Interviewer: The target is a PKD domain-containing protein from Nocardioides.

Target sequence: MQPPGGETLVNFRTNFYTEQEPFTRTVQLLGRRVDLRIWPSQFHWRFGDGADLATSDAGAPYPDLQITHAYESKGGVSPSVDTTYAAQFRVDGGAWRDVDGTVTIPGSPVRLQVRTARPVLVSYQ

Starting binder: QIKFKEEETTVPLPPSLFDSEARQLYKELIKELKELEKKAKSKEEKEKVKEAFESLEKEYKQFEKSRSSKALARLKAILEWLKRILKQLS

This is the structural model for those sequences.
């Protein structure tokens, strides 16, 4: 079970995920129709405590934990994820070609409070 | 669990709507098209460059209408990709 949004516990595996969606564009360039198809190829997770991780996977919501991190100290952190996109293009309905290189789009951080668990006292007779 | 949204931020980001990086990328691409316009020798070649200017203006105007951080990020990516494609085609 994951804690509610905006909070997690010290030493608890916190689940992280983002949703990605490929997208397309068509533009006219130098008298040619250029179609672009663009998709996320890599994610760079910064957990806000100095730790980071690079994955090809966008993660998944609970219960399918794929991208997790455990914080060792209580306090506020501001984790973020950057998405790197790759693309292909075609000219005038021709064959798809790879566009050289990638483009990385920084993600906005979210606020996260790391807390300690409160003990539950159980009395034994 | 922590979900990172890709569509829109709820935080007001006034500089993000007029992000200097996106404006700089747009200016660089326009400059490259202007250099190609100078080299164009025929009416047909000049018309092709004019169409490229119009397509870029259309993409930039679509961003101005949306004014979201997602639209800004996509504009930056599209401008960068078009710059690279222009080099691969030339």
């Amino acid at each position: 079970m994951q804690p509610p949004g905006g909070e997690t516990l010290v030493n608890f595996r916190t689940n992280f995920y983002t949703e990605q969606e490929p997208f397309t564009r068509t533009v006219q360039l130098l008298g040619r129709r250029v179609d672009l198809r663009i998709w996320p190829s890599q994610f760079h997770w910064r957990f806000g405590d100095g730790a980071d991780l690079a994955t090809s996977d966008a993660g998944a919501p609970y219960p399918d934990l794929q991208i997790t991190h455990a914080y060792e100290s209580k306090g506020g952190v501001s984790p973020s994820v950057d998405t790197t996109y790759a693309a292909q293009f075609r000219v005038d309905g021709g064959a798809w070609r790879d566009v050289d290189g990638t483009v990385t789009i920084p993600g906005s951080p979210v606020r996260l409070q790391v807390r300690t668990a409160r003990p539950v006292l159980v009395s034994y007779q | 669990q922590i979900k990172f949204k890709e569509e829109e931020t709820t935080v007001p980001l006034p500089p993000s709507l007029f992000d200097s990086e996106a404006r700089q990328l747009y200016k660089e691409l326009i400059k490259e098209l202007k250099e190609l316009e100078k080299k164009a020798k025929s009416k047909e070649e000049k018309e092709k460059v004019k169409e490229a200017f119009e397509s870029l203006e259309k993409e930039y105007k679509q961003f101005e209408k949306s004014r979201s951080s997602k639209a800004l990020a996509r504009l930056k990516a599209i401008l960068e990709w078009l710059k690279r494609i222009l080099k691969q085609l030339s």

Designer: All structures and binding effects described here are computed predictions rather than measurements.

Interviewer: What does Q to I at binder position 88, in helix 3, do?

Designer: Predicted affinity decreases. Neither the starting design nor the mutant can be placed reliably on the target, so contacts offer no explanation. The starting design remains the incumbent, the best so far.

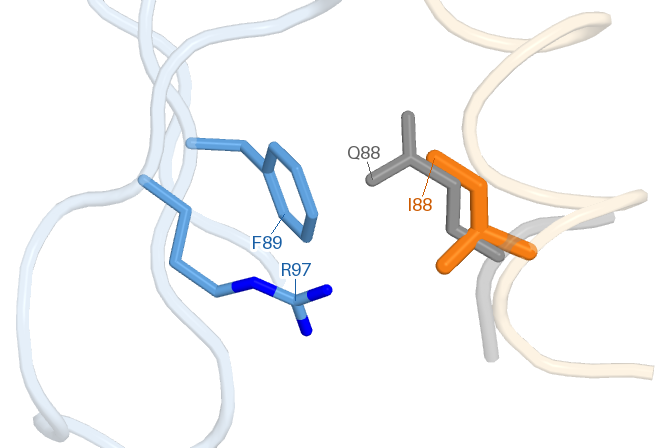
Q to I at position 88 near target F89 and R97, with the old binder overlaid on the new pose, the old side chain gray, the new one orange and target residues blue. Here and below, any dashes link polar atoms that lie close in one sampled model; the description keeps to bonds found in a majority of the models.

Interviewer: And L to R at position 86, in the same helix?

Designer: Predicted affinity falls, so leucine stays. A charge replaces a hydrophobic side chain, but with both poses uncertain, I cannot tie the loss to any contact.

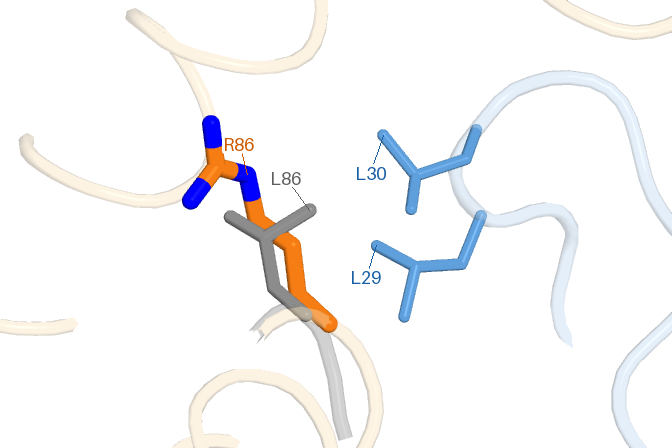
L to R at position 86, with target L29 and L30.

Interviewer: What about R to H at position 84, also in helix 3?

Designer: Predicted affinity is essentially unchanged. The binder still has no dependable placement, and the incumbent keeps its arginine.

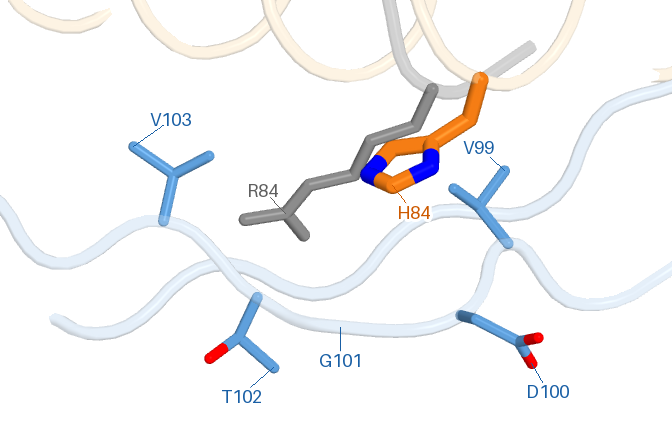
R to H at position 84, beside target V99 through V103.

Interviewer: How does E to S at position 6, in the N-terminal loop, fare?

Designer: It leaves predicted affinity about level. Removing this negative charge does not settle the pose, and the substitution is not kept.

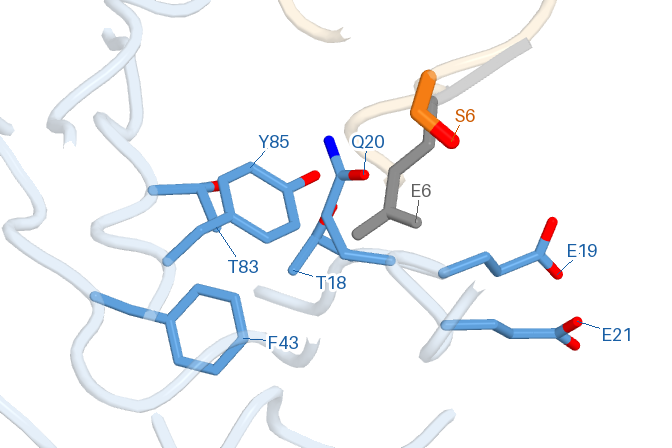
E to S at position 6, near target T18 through E21, F43 and Y85.

Interviewer: Back in helix 3, what comes of I to R at position 78?

Designer: Predicted affinity decreases, and the incumbent stands. Arginine may be a poor substitute for a compact hydrophobic residue here, though neither pose is clear enough to show why.

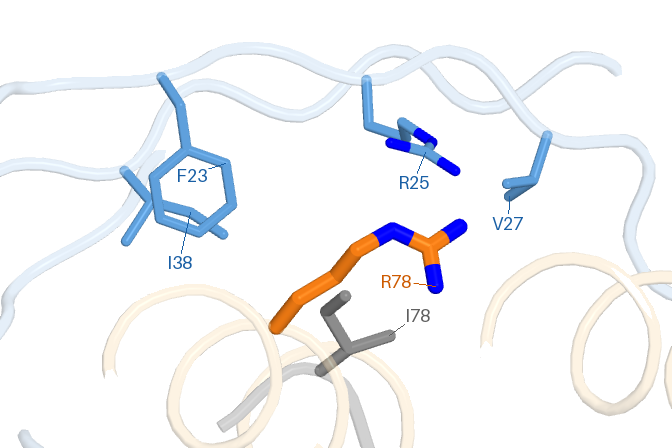
I to R at position 78, with target F23, R25, V27 and I38.

Interviewer: And F to L at position 4, in the N-terminal loop?

Designer: Predicted affinity rises sharply, and this mutant becomes the incumbent. A credible pose now emerges, with binder L4 nestled among target F16, W45, P79, S80, V81 and V110. Its backbone hydrogen bonds to target T18 and to the backbone of target Y17. I infer that this largely hydrophobic pocket accommodates leucine more easily than a bulkier, rigid ring.

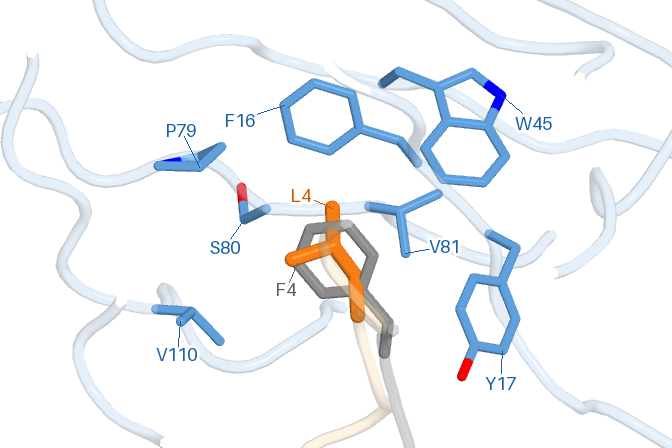
F to L at position 4, among target F16, Y17, W45, P79, S80, V81 and V110.

Interviewer: With L4 carried forward, what does A to V at position 73 do?

Designer: Predicted affinity falls steeply. The alanine, in helix 3, rests against target I105, whereas the mutant has no reliable pose. A branched side chain may crowd that spot, and valine also suits helices less well.

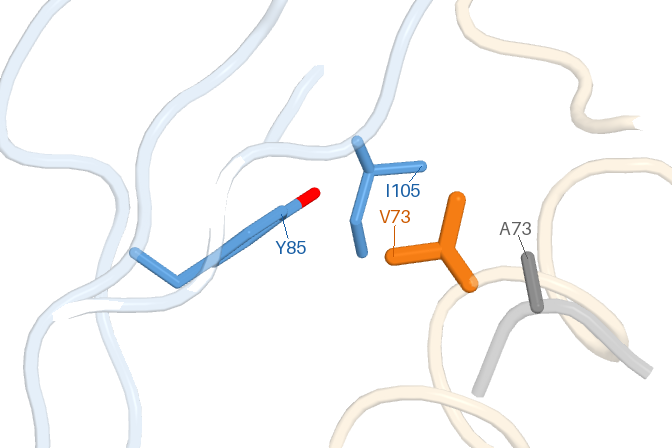
A to V at position 73, with target Y85 and I105.

Interviewer: What about K to S at loop position 3?

Designer: There is a large decrease in predicted affinity. The lysine lies against target Y17 and E19, forming a salt bridge with the latter. With serine the placement becomes uncertain, plausibly because a short, neutral side chain cannot supply that anchor beside binder L4.

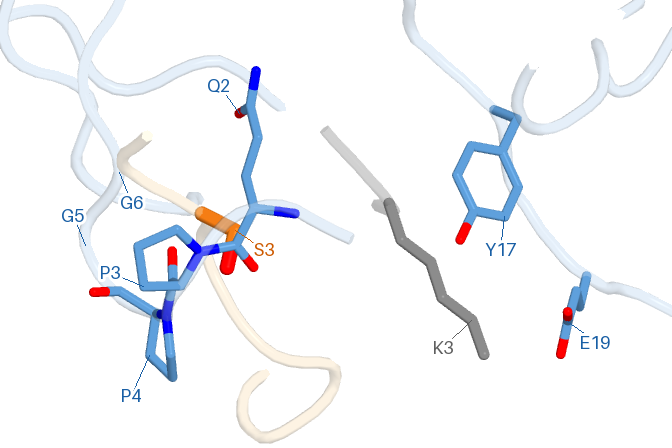
K to S at position 3, with the mutant overlaid on the earlier pose, near target Q2 through G6, Y17 and E19.

Interviewer: And R to E at position 74, in helix 3?

Designer: Predicted affinity decreases greatly. The arginine contacts target F23, and the mutant loses its defined pose. Arginine's long, positive side chain generally suits an aromatic neighbor better than a carboxylate does, which may account for the loss.

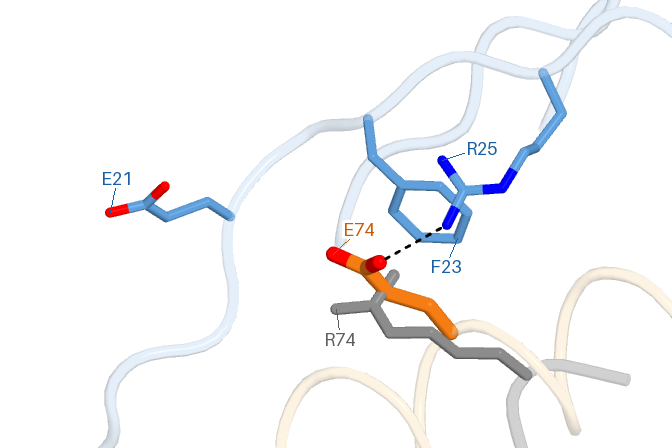
R to E at position 74, with target E21, F23 and R25.

Interviewer: In helix 1, how does L to Y at position 33 turn out?

Designer: Predicted affinity falls a long way. Leucine only grazes target L30, while tyrosine sits against target L29. Binder I85 also gains contact with that leucine, and binder E7 and E8 gain backbone hydrogen bonds. However, binder K48 leaves target L30, and binder R84 loses its bond to the backbone of target G101. These mixed changes do not readily explain so large a fall.

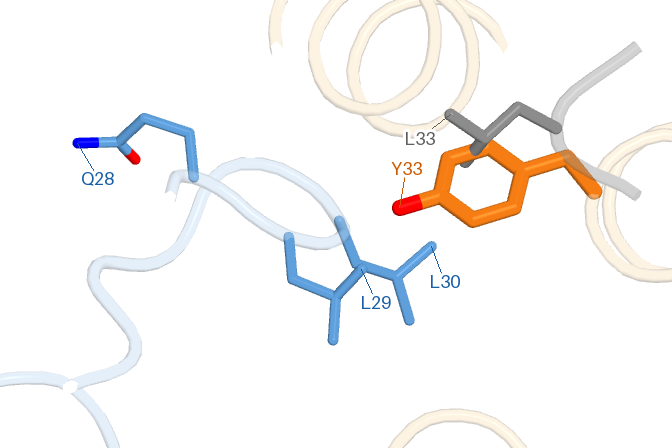
L to Y at position 33, with target Q28, L29 and L30.

Interviewer: Returning to position 4, what does L to Q do?

Designer: Predicted affinity decreases, so L4 stays. Glutamine preserves the backbone pairing with target Y17, but of the pocket residues it touches only V81, and the pose shifts. Together with the phenylalanine result, this suggests that the pocket needs both hydrophobicity and a suitable shape.

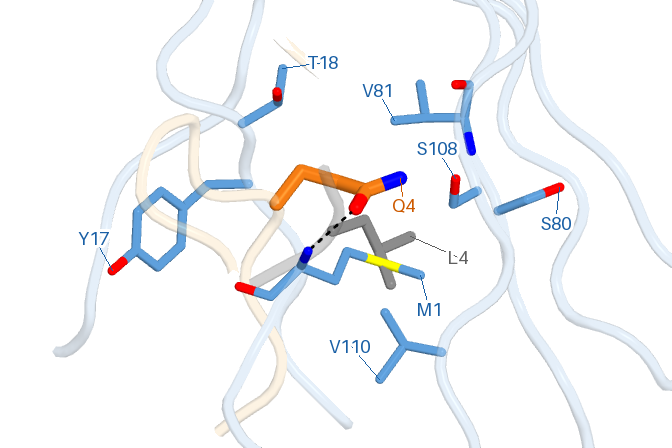
L to Q at position 4, near target Y17, T18, S80, V81 and V110.

Interviewer: What follows from I to V at position 85, in helix 3?

Designer: A steep fall in predicted affinity. Isoleucine reaches target V34, L36, F89 and V99, while valine retains only F89 and V99. The binder also moves, and its Q1 loses contact with target N15 and Y17. Isoleucine's extra carbon seems necessary to span this hydrophobic patch.

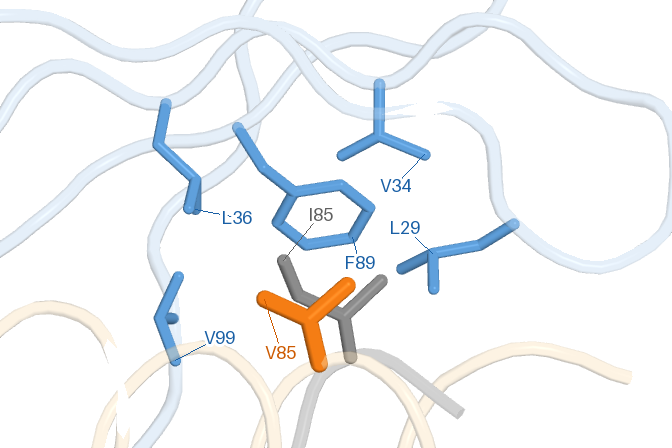
I to V at position 85, among target L29, V34, L36, F89 and V99.

Interviewer: And L to V at position 89, near the end of that helix?

Designer: Predicted affinity decreases sharply. Leucine merely brushes target L29, F89, V91 and R97, and valine skims target L30 in a different pose. Such light contacts explain little, although valine's weaker preference for helices could contribute.

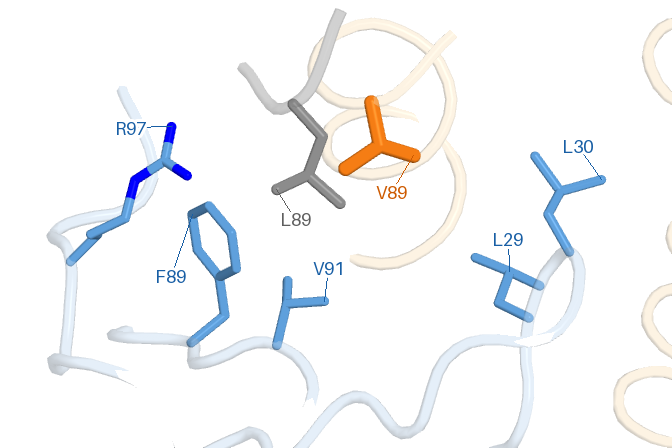
L to V at position 89, with target L29, L30, F89, V91 and R97.

Interviewer: In helix 2, what about E to I at position 51?

Designer: Predicted affinity falls. Glutamate makes glancing contact with target Q28 and G31, and isoleucine sits more firmly against Q28. Yet binder A52, A73 and R84 lose their respective contacts with target L30, I105 and G101. Those losses may outweigh the local gain.

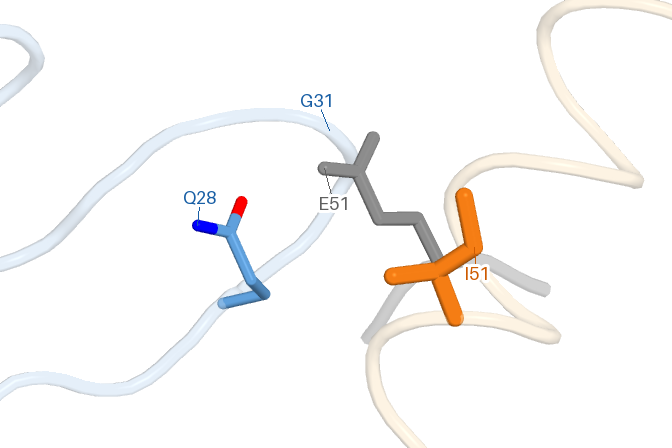
E to I at position 51, with target Q28 and G31.

Interviewer: How does E to Y at position 59, in the same helix, compare?

Designer: Predicted affinity decreases. The glutamate lies against target R25 and forms a salt bridge with it, whereas tyrosine hardly reaches it. New backbone hydrogen bonds from binder E7 and E8 to target P106 and S108 apparently fail to make up for the lost charge pair.

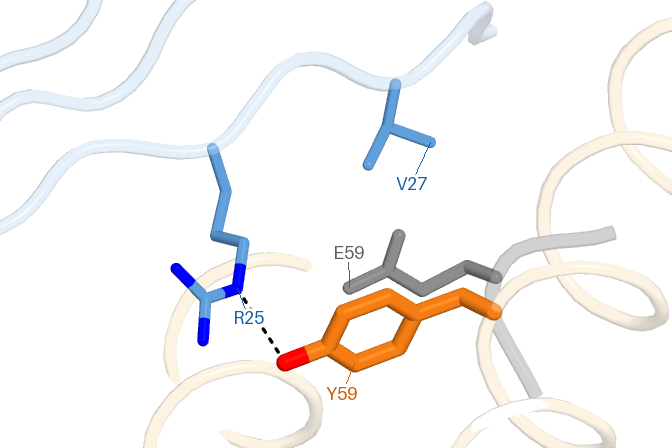
E to Y at position 59, with target R25 and V27.

Interviewer: What happens with I to K at position 78?

Designer: Predicted affinity falls heavily. In the incumbent, this helix 3 isoleucine leans on target F23 and R25, but the mutant cannot be placed with confidence. Since arginine was also unfavorable, the site probably prefers nonpolar packing to another positive charge beside target R25.

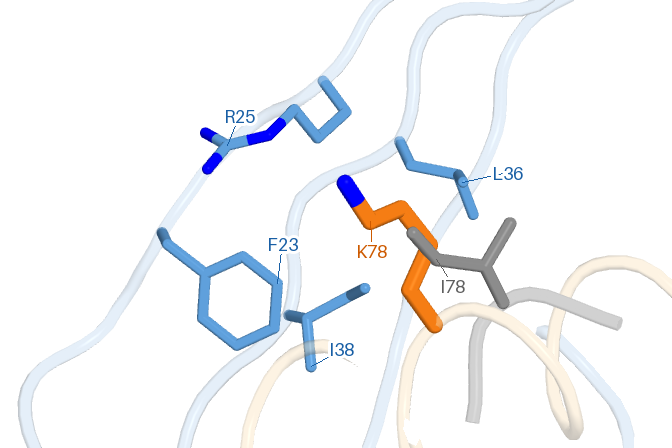
I to K at position 78, with target F23, R25, L36 and I38.

Interviewer: And I to G at position 2, in the N-terminal loop?

Designer: Predicted affinity increases, making this mutant, with G2 and L4, the incumbent. The isoleucine pairs its backbone with target N15 and Y17 and touches target F16 and L112. Glycine holds no lasting contact, but the pose shifts. Binder V11 takes over the isoleucine's role, and binder L13 enters the pocket that L4 vacates for target T8 and L9.

Binder T9 also gains backbone pairing with target N15, and binder E7 meets target Y62. My inference is that removing the isoleucine favors a new alignment, in which a longer stretch of binder lies along the target.

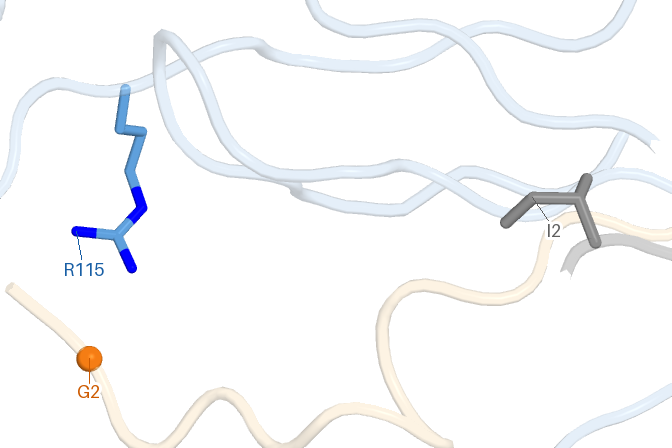
I to G at position 2 near target R115, with the old binder overlaid on the new pose.

Interviewer: On that background, what does R to L at position 84 do?

Designer: Predicted affinity falls, so arginine stays in helix 3. Both side chains touch target V99, but leucine cannot reproduce arginine's hydrogen bonds to the backbone of target D100 and T102. Hydrogen bonding probably matters here. Histidine, also polar, makes little difference, though that comparison involves designs without a settled pose.

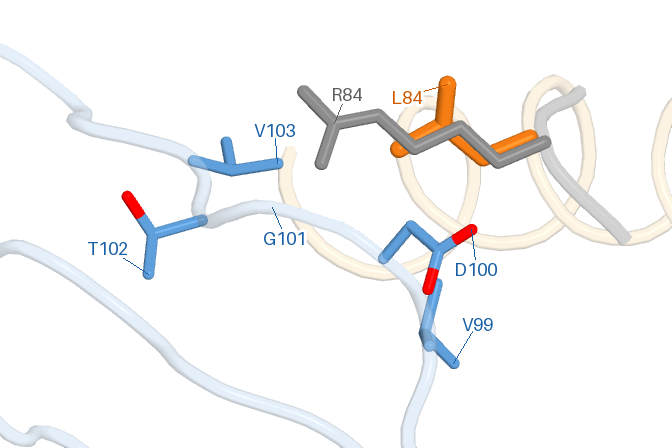
R to L at position 84, beside target V99 through V103.

Interviewer: Which design is best overall?

Designer: The one combining F to L at position 4 with I to G at position 2. Its predicted affinity is far above that of the start, and its interface is modelled with confidence.

Final binder: QGKLKEEETTVPLPPSLFDSEARQLYKELIKELKELEKKAKSKEEKEKVKEAFESLEKEYKQFEKSRSSKALARLKAILEWLKRILKQLS

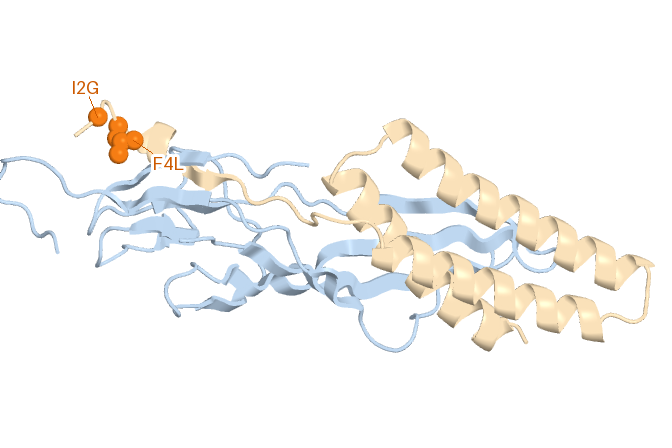
The final complex, with the target pale blue, the binder pale orange and the substituted residues G2 and L4 as orange spheres.

Interviewer: What does this target want from a binder?

Designer: The predictions favor an extended segment that pairs with the backbone of target N15 and Y17 and puts a leucine into the pocket around target F16, W45 and V81. Binder V11 and L13 fill those roles in the final model, though neither is tested by substitution. At binder position 4, leucine is preferred to phenylalanine or glutamine before the alignment changes, and at position 2 glycine is preferred to isoleucine.

Along the binder's helices, the predictions favor nonpolar side chains of particular sizes: I78 against target F23 and R25, I85 across target V34, L36, F89 and V99, a small alanine at 73, and leucines at 33 and 89. Binder W81, also untested, lies broadly against the target around I38 and V103. Around this core, they favor an acidic residue at 59 for target R25, arginine at 74 for target E21 and F23, and a hydrogen bond donor at 84 for the target backbone.

They argue against positive charges at binder positions 78 and 86, valine at 73, 85 or 89, tyrosine at 33 or 59, isoleucine at 51, serine for the lysine at 3, and charge reversal at 74.